# Side-chain swaps in a nanobody against a DUF2693 domain-containing protein

The target is a DUF2693 domain-containing protein.

Target sequence: MKKKKKPASFHEALKKKWEIRIMLEKDYTEDAVLWMADRIESLIDYMQYGYALIAYYKQDGTFQFVKATLLPYEGYFHQEYDIQRIEGHIVYWDVELQAWRSFQLENFLEWRPIN

Starting nanobody, numbered sequentially along the chain: QVQLQESGGGLVQPGGSLRLSCAASGFSSNVTLMSWVRQAPGEGREWVSAISLRVGRTYYADSVKGRFTIARDNVKNTLYLLMDSLKSDDTAVYYCARKEKRPGTPRAIWIWGQGTQVTVSS

Predicted starting complex, target first:
């Protein structure tokens, strides 16, 4: 009988960079930080083929709740999206504003898919 | 009250090695992160390495990854930074820092040591 293995994460080193950034900037518990890094990874993966509803704080403390995607990324920037370049900012296409925006990853709260 | 004291700094030639130690005196109940931070002359503080308390995950700045190793000894209550293949760019004052969440406070605080000088010079 074939056992299901967890896939090896090609993003483990990248997520460690996100984790330490969050730990240095915020007062979350270690478990919350690990959860946040996993959620951010899944958000970025999902936005490449779908739309997401994202909750986050701006640097000035303003709460944001946005419909976001990366679908138009290749059309605008003429290159494939590269998650490995995320060091501290998450870029997204704001569907309602019709503009590119970004937020600091340590200010991320949660996301869900929009069907 | 926890106080932190670094030691092990000094003058070394490029390619040399040093071991920094950070001894904690006093008792602390809510450490969440232990860290090394450095400051070169005329520059801001640069985070170097950290280790998380519960899981013990280690983190390194890109500038030191593969050359530096963070470790801790819970019995001696001591944090170490093993520095190999030192370069002139590593010249700085190295600080030990701890992030602690205290009961009855809304935010965590950072506890800093006094620093130890590392100089890498030909």
């Amino acid at each position: 009988m074939k056992k299901k293995k967890k896939p090896a994460s090609f993003h483990e080193a990248l997520k460690k960079k996100w984790e330490i950034r969050i730990m240095l900037e915020k007062d979350y518990t270690e478990d919350a930080v690990l959860w946040m890094a996993d959620r951010i990874e899944s958000l970025i993966d999902y936005m490449q083929y779908g739309y997401a509803l994202i909750a986050y704080y701006k640097q000035d403390g303003t709460f944001q709740f946005v419909k976001a995607t990366l679908l138009p990324y290749e059309g605008y920037f003429h290159q494939e999206y590269d998650i490995q370049r995320i060091e501290g900012h998450i870029v997204y296409w704001d569907v309602e504003l019709q503009a590119w925006r970004s937020f600091q990853l340590e200010n991320f709260l949660e996301w869900r898919p929009i069907n | 009250q926890v106080q932190l004291q670094e030691s092990g700094g000094g003058l070394v030639q490029p390619g040399g090695s040093l071991r920094l130690s950070c001894a904690a005196s006093g008792f602390s109940s809510n450490v969440t992160l232990m860290s090394w931070v450095r400051q070169a002359p005329g520059e801001g503080r640069e985070w170097v390495s950290a280790i998380s308390l519960r899981v013990g995950r280690t983190y390194y700045a890109d500038s030191v990854k593969g050359r530096f190793t963070i470790a801790r000894d819970n019995v001696k209550n001591t944090l170490y930074l093993l520095m190999d293949s030192l370069k002139s760019d590593d010249t700085a004052v190295y600080y030990c820092a701890r992030k602690e969440k205290r009961p009855g406070t809304p935010r965590a605080i950072w506890i800093w040591g006094q620093g130890t000088q590392v100089t890498v010079s030909s």

All structures and effects on binding described here are computed, not measured.

1. The swap Y59M, in the nanobody's CDR2 loop, is predicted to weaken binding greatly relative to the start. Tyr59 lies against the target's helical residues Lys16, Glu19, Ile20 and Met23, and hydrogen-bonds to Glu19. The model cannot place the variant reliably, but methionine has neither the ring nor the hydroxyl that probably suit this partly apolar, partly charged surface. The start remains the working design.

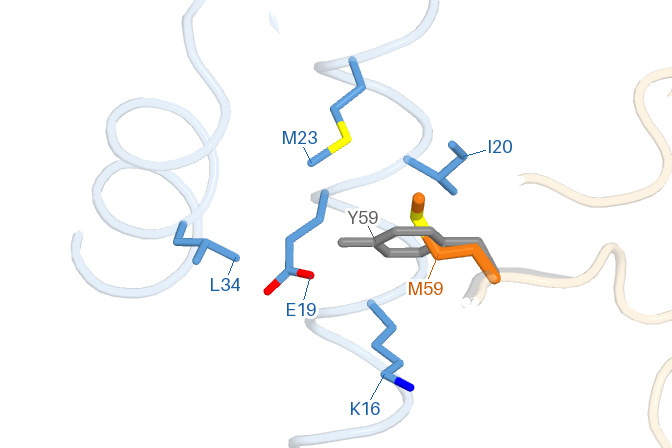
Y59M laid onto the earlier pose, with the old side chain gray, the new one orange, and target residues including Lys16, Glu19, Ile20 and Met23 blue. Only one of the repeated predictions is pictured each time, with dashes for its possible hydrogen bonds; the discussion ignores those that don't recur across predictions.

2. With W110S in CDR3, the modelled interaction gets much weaker. The binder's Trp110 rests on target Leu24, and no dependable binding geometry emerges with serine. So small and polar a side chain presumably leaves the leucine uncovered.

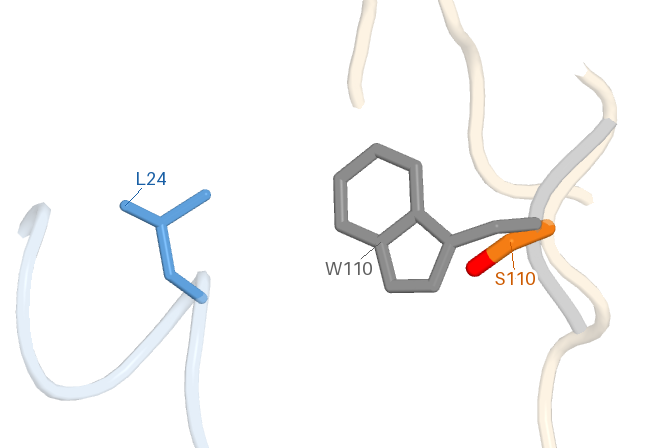
W110S overlaid on the earlier pose, beside target Leu24.

3. V55T, in CDR2, makes the nanobody less likely to bind, by the model. Its Val55 touches target Glu30 and forms a backbone hydrogen bond with it. Threonine is similar in shape but has a hydroxyl in place of a methyl group. The apolar contact may therefore matter, although the variant's placement is uncertain.

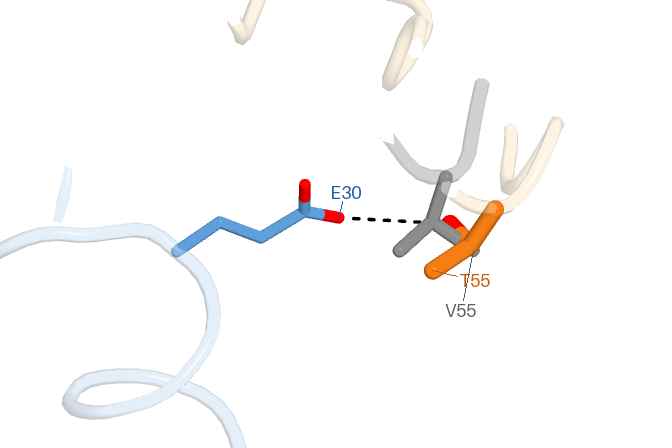
V55T next to target Glu30.

4. The CDR2 swap R57K sharply weakens predicted binding. The binder's Arg57 forms salt bridges with target Glu12 and Glu19 and lies against Leu34 and the similarly charged Lys16. Lysine keeps the charge, yet gives no well-defined complex. This suggests that arginine's reach or its flat guanidinium group matters as well.

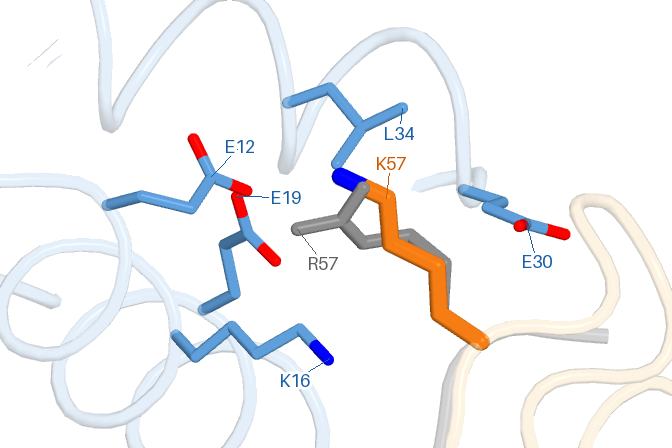
R57K on the earlier pose, among target Glu12, Lys16, Glu19 and Leu34.

5. A design carrying K99D in CDR3 is far less likely to bind, by the model. The nanobody's Lys99 hydrogen-bonds to the backbone of target Met23 and Lys26 and pairs with Asp27. The variant has no reliable placement, but aspartate cannot donate those bonds and would be expected to repel Asp27.

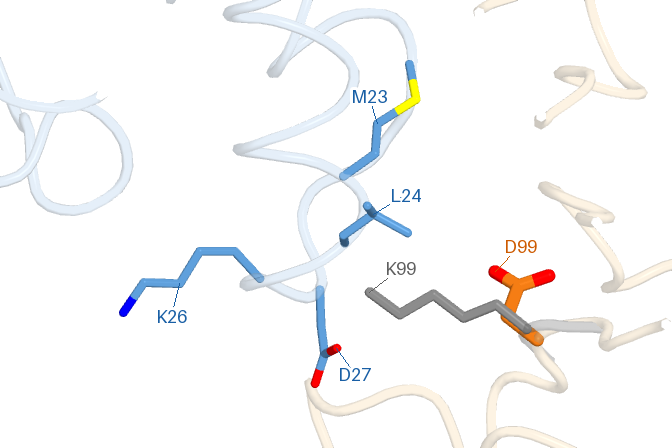
K99D on the earlier pose, with target Met23, Leu24, Lys26 and Asp27.

6. W110I, in CDR3, is predicted to weaken binding severely. Isoleucine is hydrophobic and could in principle meet target Leu24 as tryptophan does, but the model finds no convincing arrangement. Taken with the serine result, this suggests that the position depends on the broad indole surface, beyond hydrophobicity alone.

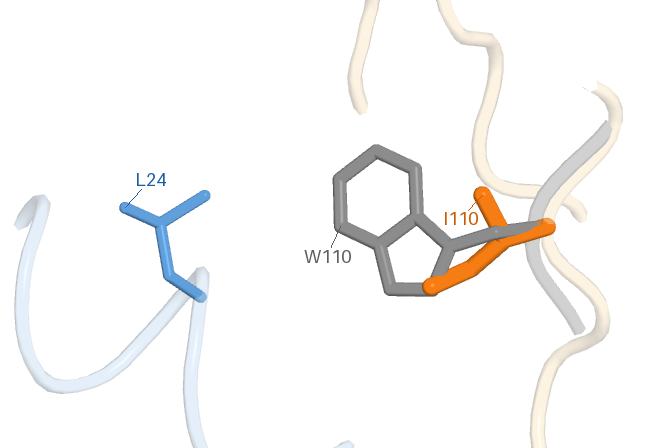
W110I overlaid on the earlier pose, beside target Leu24.

7. When A50K and Y59R are made together in CDR2, the modelled interaction gets far weaker. The binder's Ala50 only grazes target Ile20, while its Tyr59 covers Ile20 and the neighbouring helix surface. Long, positive side chains may be poorly accommodated there, close to target Lys16. The variant's geometry is unresolved, and this design cannot separate the two swaps.

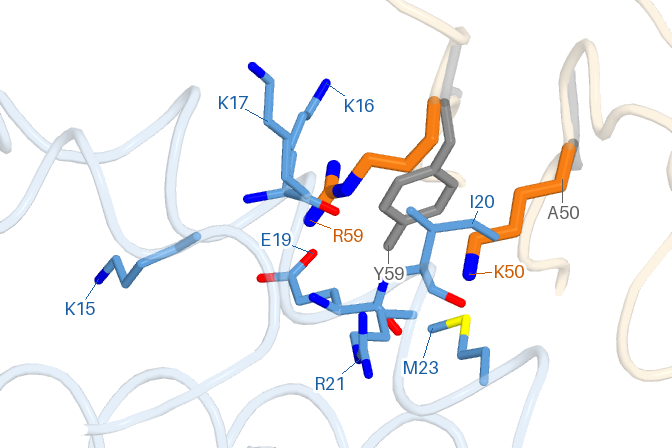
A50K and Y59R on the earlier pose, near target Lys16, Lys17, Glu19, Ile20 and Met23.

8. V55Y, in CDR2, is predicted to strengthen binding. Tyrosine keeps valine's backbone hydrogen bond and contact with target Glu30, extends onto Asp31 and Leu34, and hydrogen-bonds to Asp31. The gain plausibly comes from a ring that covers more of the helix while presenting a hydroxyl to an acidic residue. This variant becomes the working design.

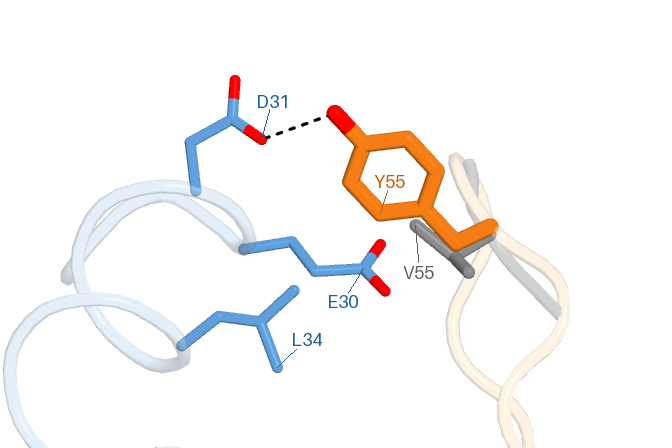
V55Y with target Glu30, Asp31 and Leu34.

9. Adding T58Y in CDR2 leaves the nanobody much less likely to bind, by the model. Its Thr58 forms a backbone hydrogen bond with target Lys16, which tyrosine could in principle also make. With no trustworthy structure for the variant, the contacts do not explain the loss.

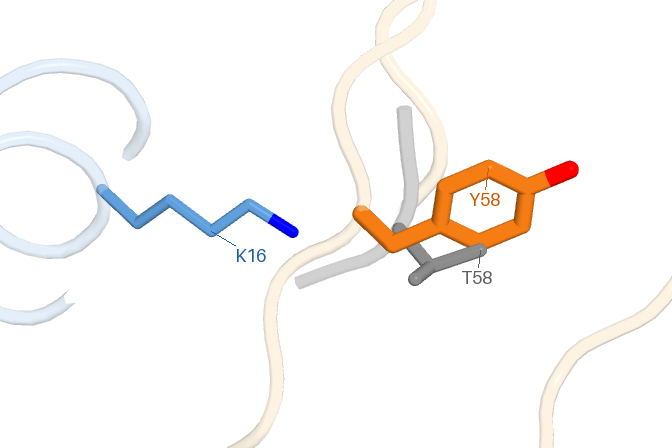
T58Y overlaid on the earlier pose, beside target Lys16.

10. With Y55F in CDR2, the modelled interaction gets weaker. Phenylalanine retains the backbone bond to target Glu30 and still lies against Glu30, Asp31 and Leu34, but the hydrogen bond to Asp31 disappears. Because the side chains differ only by a hydroxyl, that bond probably contributes to tyrosine's advantage. The working design keeps Tyr55.

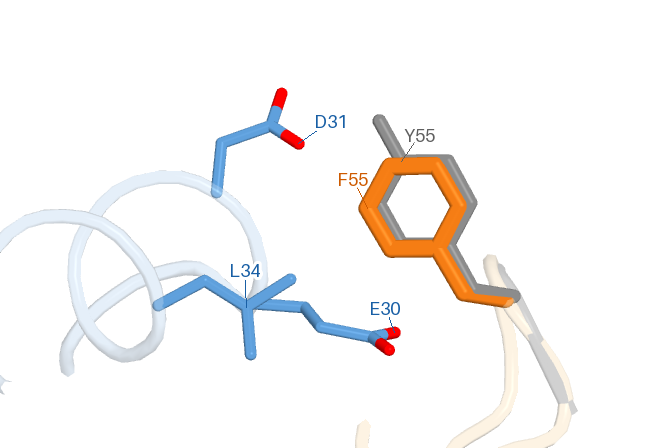
Y55F with target Glu30, Asp31 and Leu34.

11. Y59R, made alone in CDR2, is predicted to weaken binding greatly. It removes the ring that spans the target helix from Lys16 to Met23, and the model settles on no clear complex. Arginine could pair with target Glu19, but apparently this cannot replace tyrosine's fit. The swap is thus damaging even without A50K.

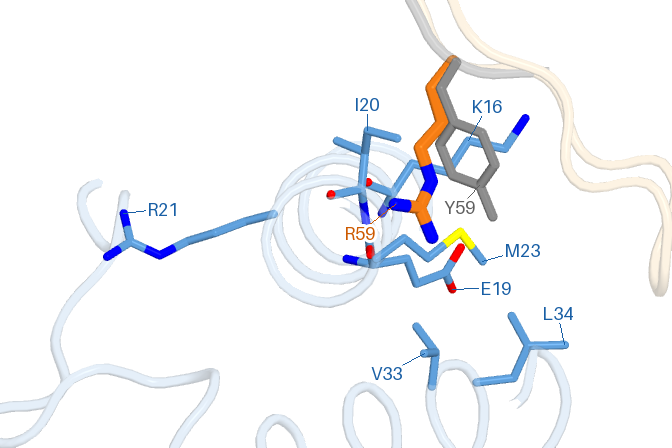
Y59R on the earlier pose, near target Lys16, Glu19, Ile20 and Met23.

12. Combining Y55K and R57N in CDR2 makes binding far less likely, by the model. In the working design, Tyr55 engages target Glu30, Asp31 and Leu34, while the binder's Arg57 pairs with Glu19 and touches Leu34. Lysine lacks the ring, and asparagine is short and uncharged. Either change could be responsible, and the new contacts cannot be assigned reliably.

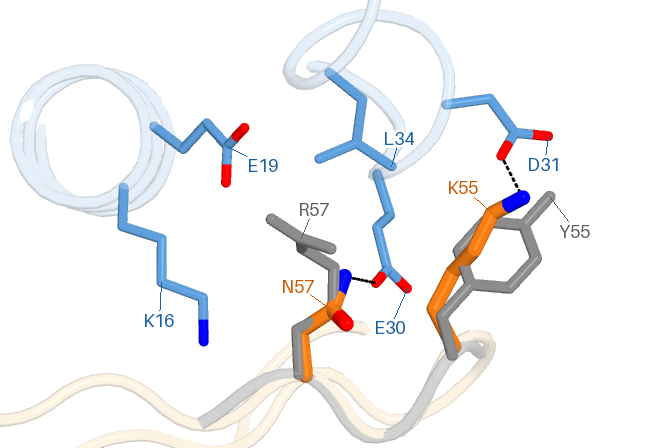
Y55K and R57N with target Lys16, Glu19, Glu30, Asp31 and Leu34.

13. The CDR2 swap R54Q leaves predicted binding essentially unchanged. Glutamine loses arginine's salt bridge to target Asp31 but preserves the backbone hydrogen bond to Glu30. The salt bridge therefore seems to add little, as is common when water competes for both charges. The working design retains Arg54.

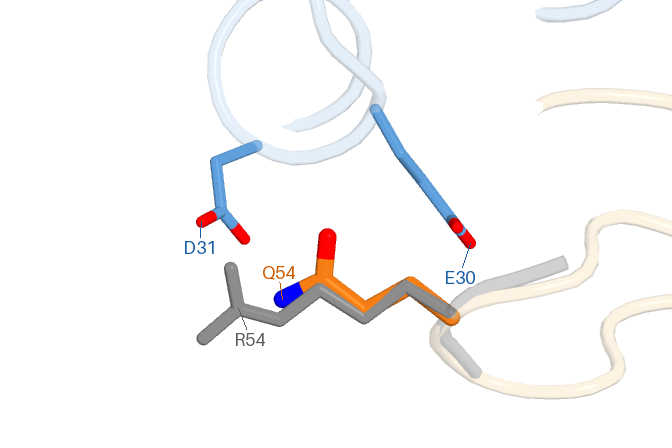
R54Q beside target Glu30 and Asp31.

14. R57F, in CDR2, makes the modelled interaction much weaker. Phenylalanine might replace arginine's contact with target Leu34, but it cannot form the salt bridge to Glu19, and the variant's position is uncertain. Since lysine also fares poorly here, arginine's combination of charge and shape appears to be important.

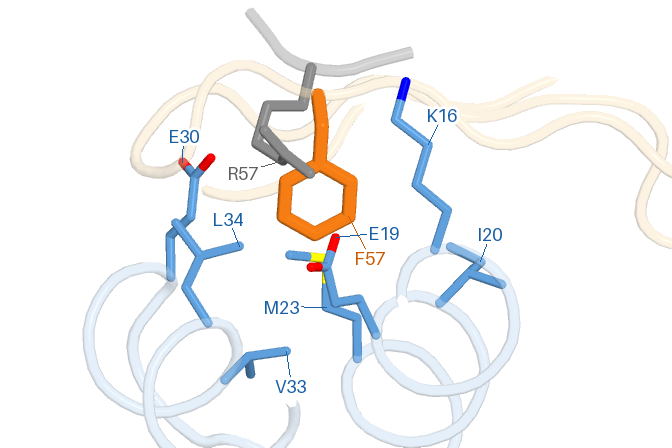
R57F on the earlier pose, near target Lys16, Glu19, Met23 and Leu34.

15. A design with Y55S in CDR2 is predicted to bind far more weakly. Serine hydrogen-bonds to target Glu30 but gives up tyrosine's contacts with Asp31 and Leu34. Elsewhere in the binder, Arg54 loses its backbone bond to Glu30, and Tyr59 disengages from target Glu19. In CDR3, Pro106 and Ala108 gain backbone bonds to target Asp27 and Glu25 respectively, and Ala108 meets target Lys26. These additions evidently do not compensate, and the ring may help to seat the whole of CDR2.

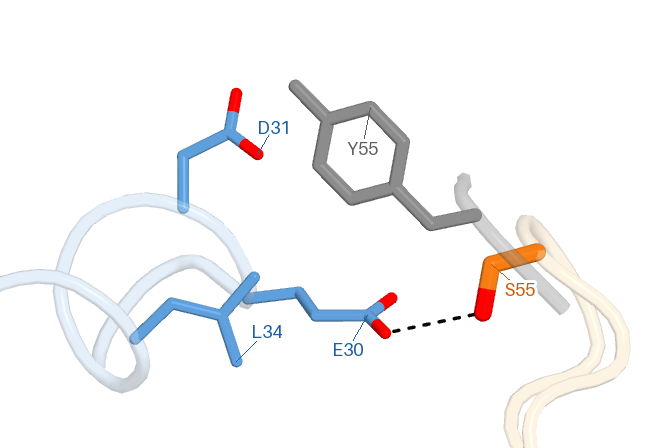
Y55S with target Glu30, Asp31 and Leu34.

16. Together, Y55W and Y59Q in CDR2 greatly weaken predicted binding. Tryptophan lacks the hydroxyl offered to target Asp31, and glutamine lacks the ring that lies on target Ile20 and Met23. No reliable complex is obtained. The earlier losses at binder position 59 make Y59Q a plausible cause, but the effect of tryptophan alone is unknown.

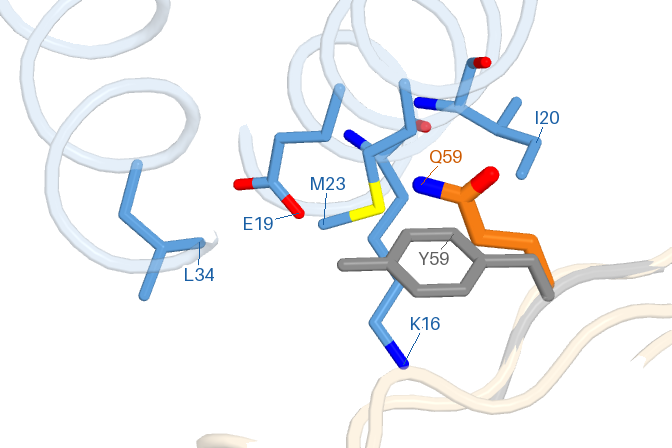
Y59Q on the earlier pose, near target Lys16, Glu19, Ile20 and Met23.

17. With L53V in CDR2 and K101R in CDR3, the modelled interaction gets stronger. Binder residue 53 only brushes target Glu30, whether it is leucine or valine. The binder's Lys101 has no consistent partner, whereas Arg101 hydrogen-bonds to the backbone of target Asp27. That bond is a possible explanation, but neither swap is tested alone. Both are carried into the working design.

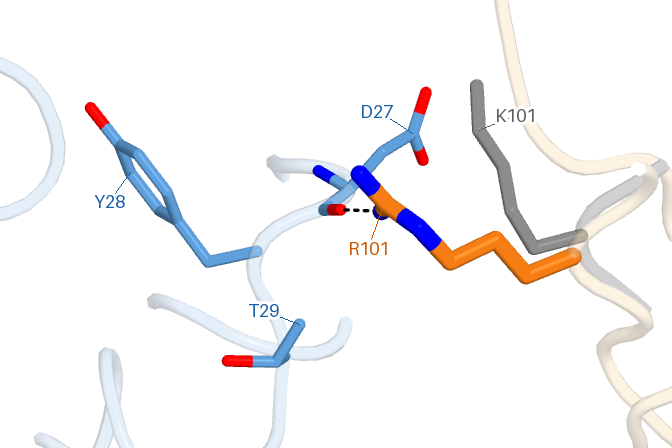
K101R with target Asp27, Tyr28 and Thr29.

18. Y55T, in CDR2, makes the nanobody much less likely to bind, by the model. Threonine touches and hydrogen-bonds to target Glu30 but does not reach Asp31 or Leu34. The binder's Arg54 loses its backbone bond to Glu30 and its Ala108 no longer rests against target Asp27, although its Arg57 gains contact with target Lys16. As with serine, a small hydroxyl-bearing residue seems unable to stand in for tyrosine.

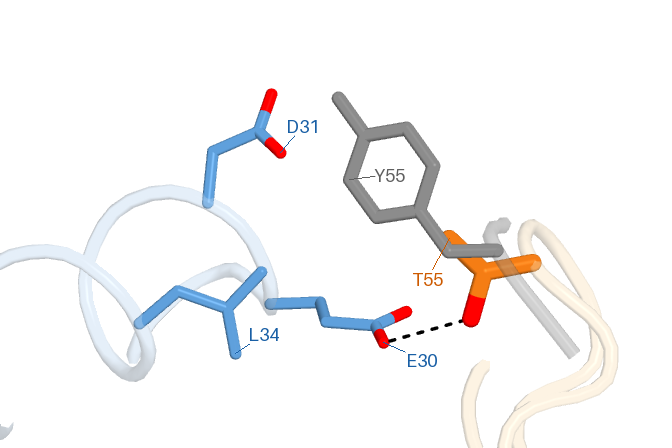
Y55T with target Glu30, Asp31 and Leu34.

19. T32L, in CDR1, is predicted to strengthen binding. The binder's Thr32 makes no persistent contact, whereas leucine lies against target Asp27. The binder's Lys99 also gains a hydrogen bond to the backbone of target Leu24. Leucine may help by covering the edge of the target loop and shielding nearby polar bonds from water. The swap joins the working design.

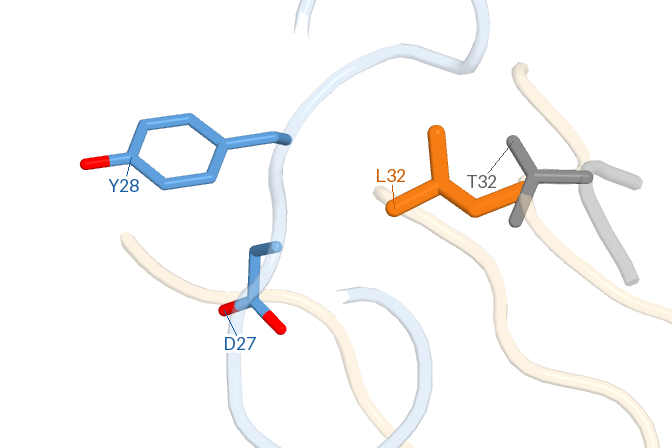
T32L beside target Asp27 and Tyr28.

The best design overall carries T32L, L53V, V55Y and K101R. It is predicted to bind much more strongly than the start, and its interface is modelled with confidence.

Final sequence: QVQLQESGGGLVQPGGSLRLSCAASGFSSNVLLMSWVRQAPGEGREWVSAISVRYGRTYYADSVKGRFTIARDNVKNTLYLLMDSLKSDDTAVYYCARKERRPGTPRAIWIWGQGTQVTVSS

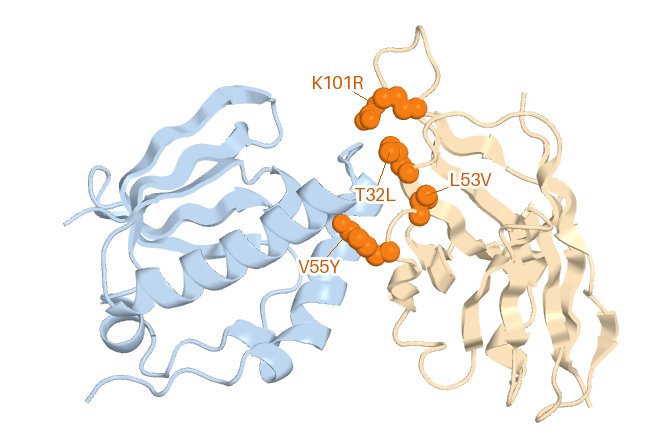
The whole final complex, with the target pale blue, the binder pale orange, and side chains that differ from the start as orange spheres.

The predictions favor a binder whose CDR2 meets the target's helical surface with large side chains that combine close contact with polar bonding. Tyrosine is preferred at binder position 55, where it covers target Glu30, Asp31 and Leu34 and bonds to Asp31. It is also preferred at position 59, where it lies along target Lys16, Ile20 and Met23 and bonds to Glu19. Between them, the model favors arginine at 57, paired with Glu19, and threonine over tyrosine at 58. Position 54 accepts glutamine as readily as arginine, with its backbone bond intact.

Around target Leu24 and the loop bearing Asp27, the predictions favor tryptophan at binder position 110 for broad apolar contact, and lysine at 99 to meet the backbone and the acidic side chain. Leucine at 32 adds to this patch, and arginine at 101 is favored in combination with valine at 53. The changes to avoid, by the model, are small polar residues at 55, loss of the aromatic ring at 59 or 110, and a negative charge at 99. Even conservative swaps, such as lysine for the binder's Arg57 or phenylalanine for its Tyr55, are predicted to weaken binding.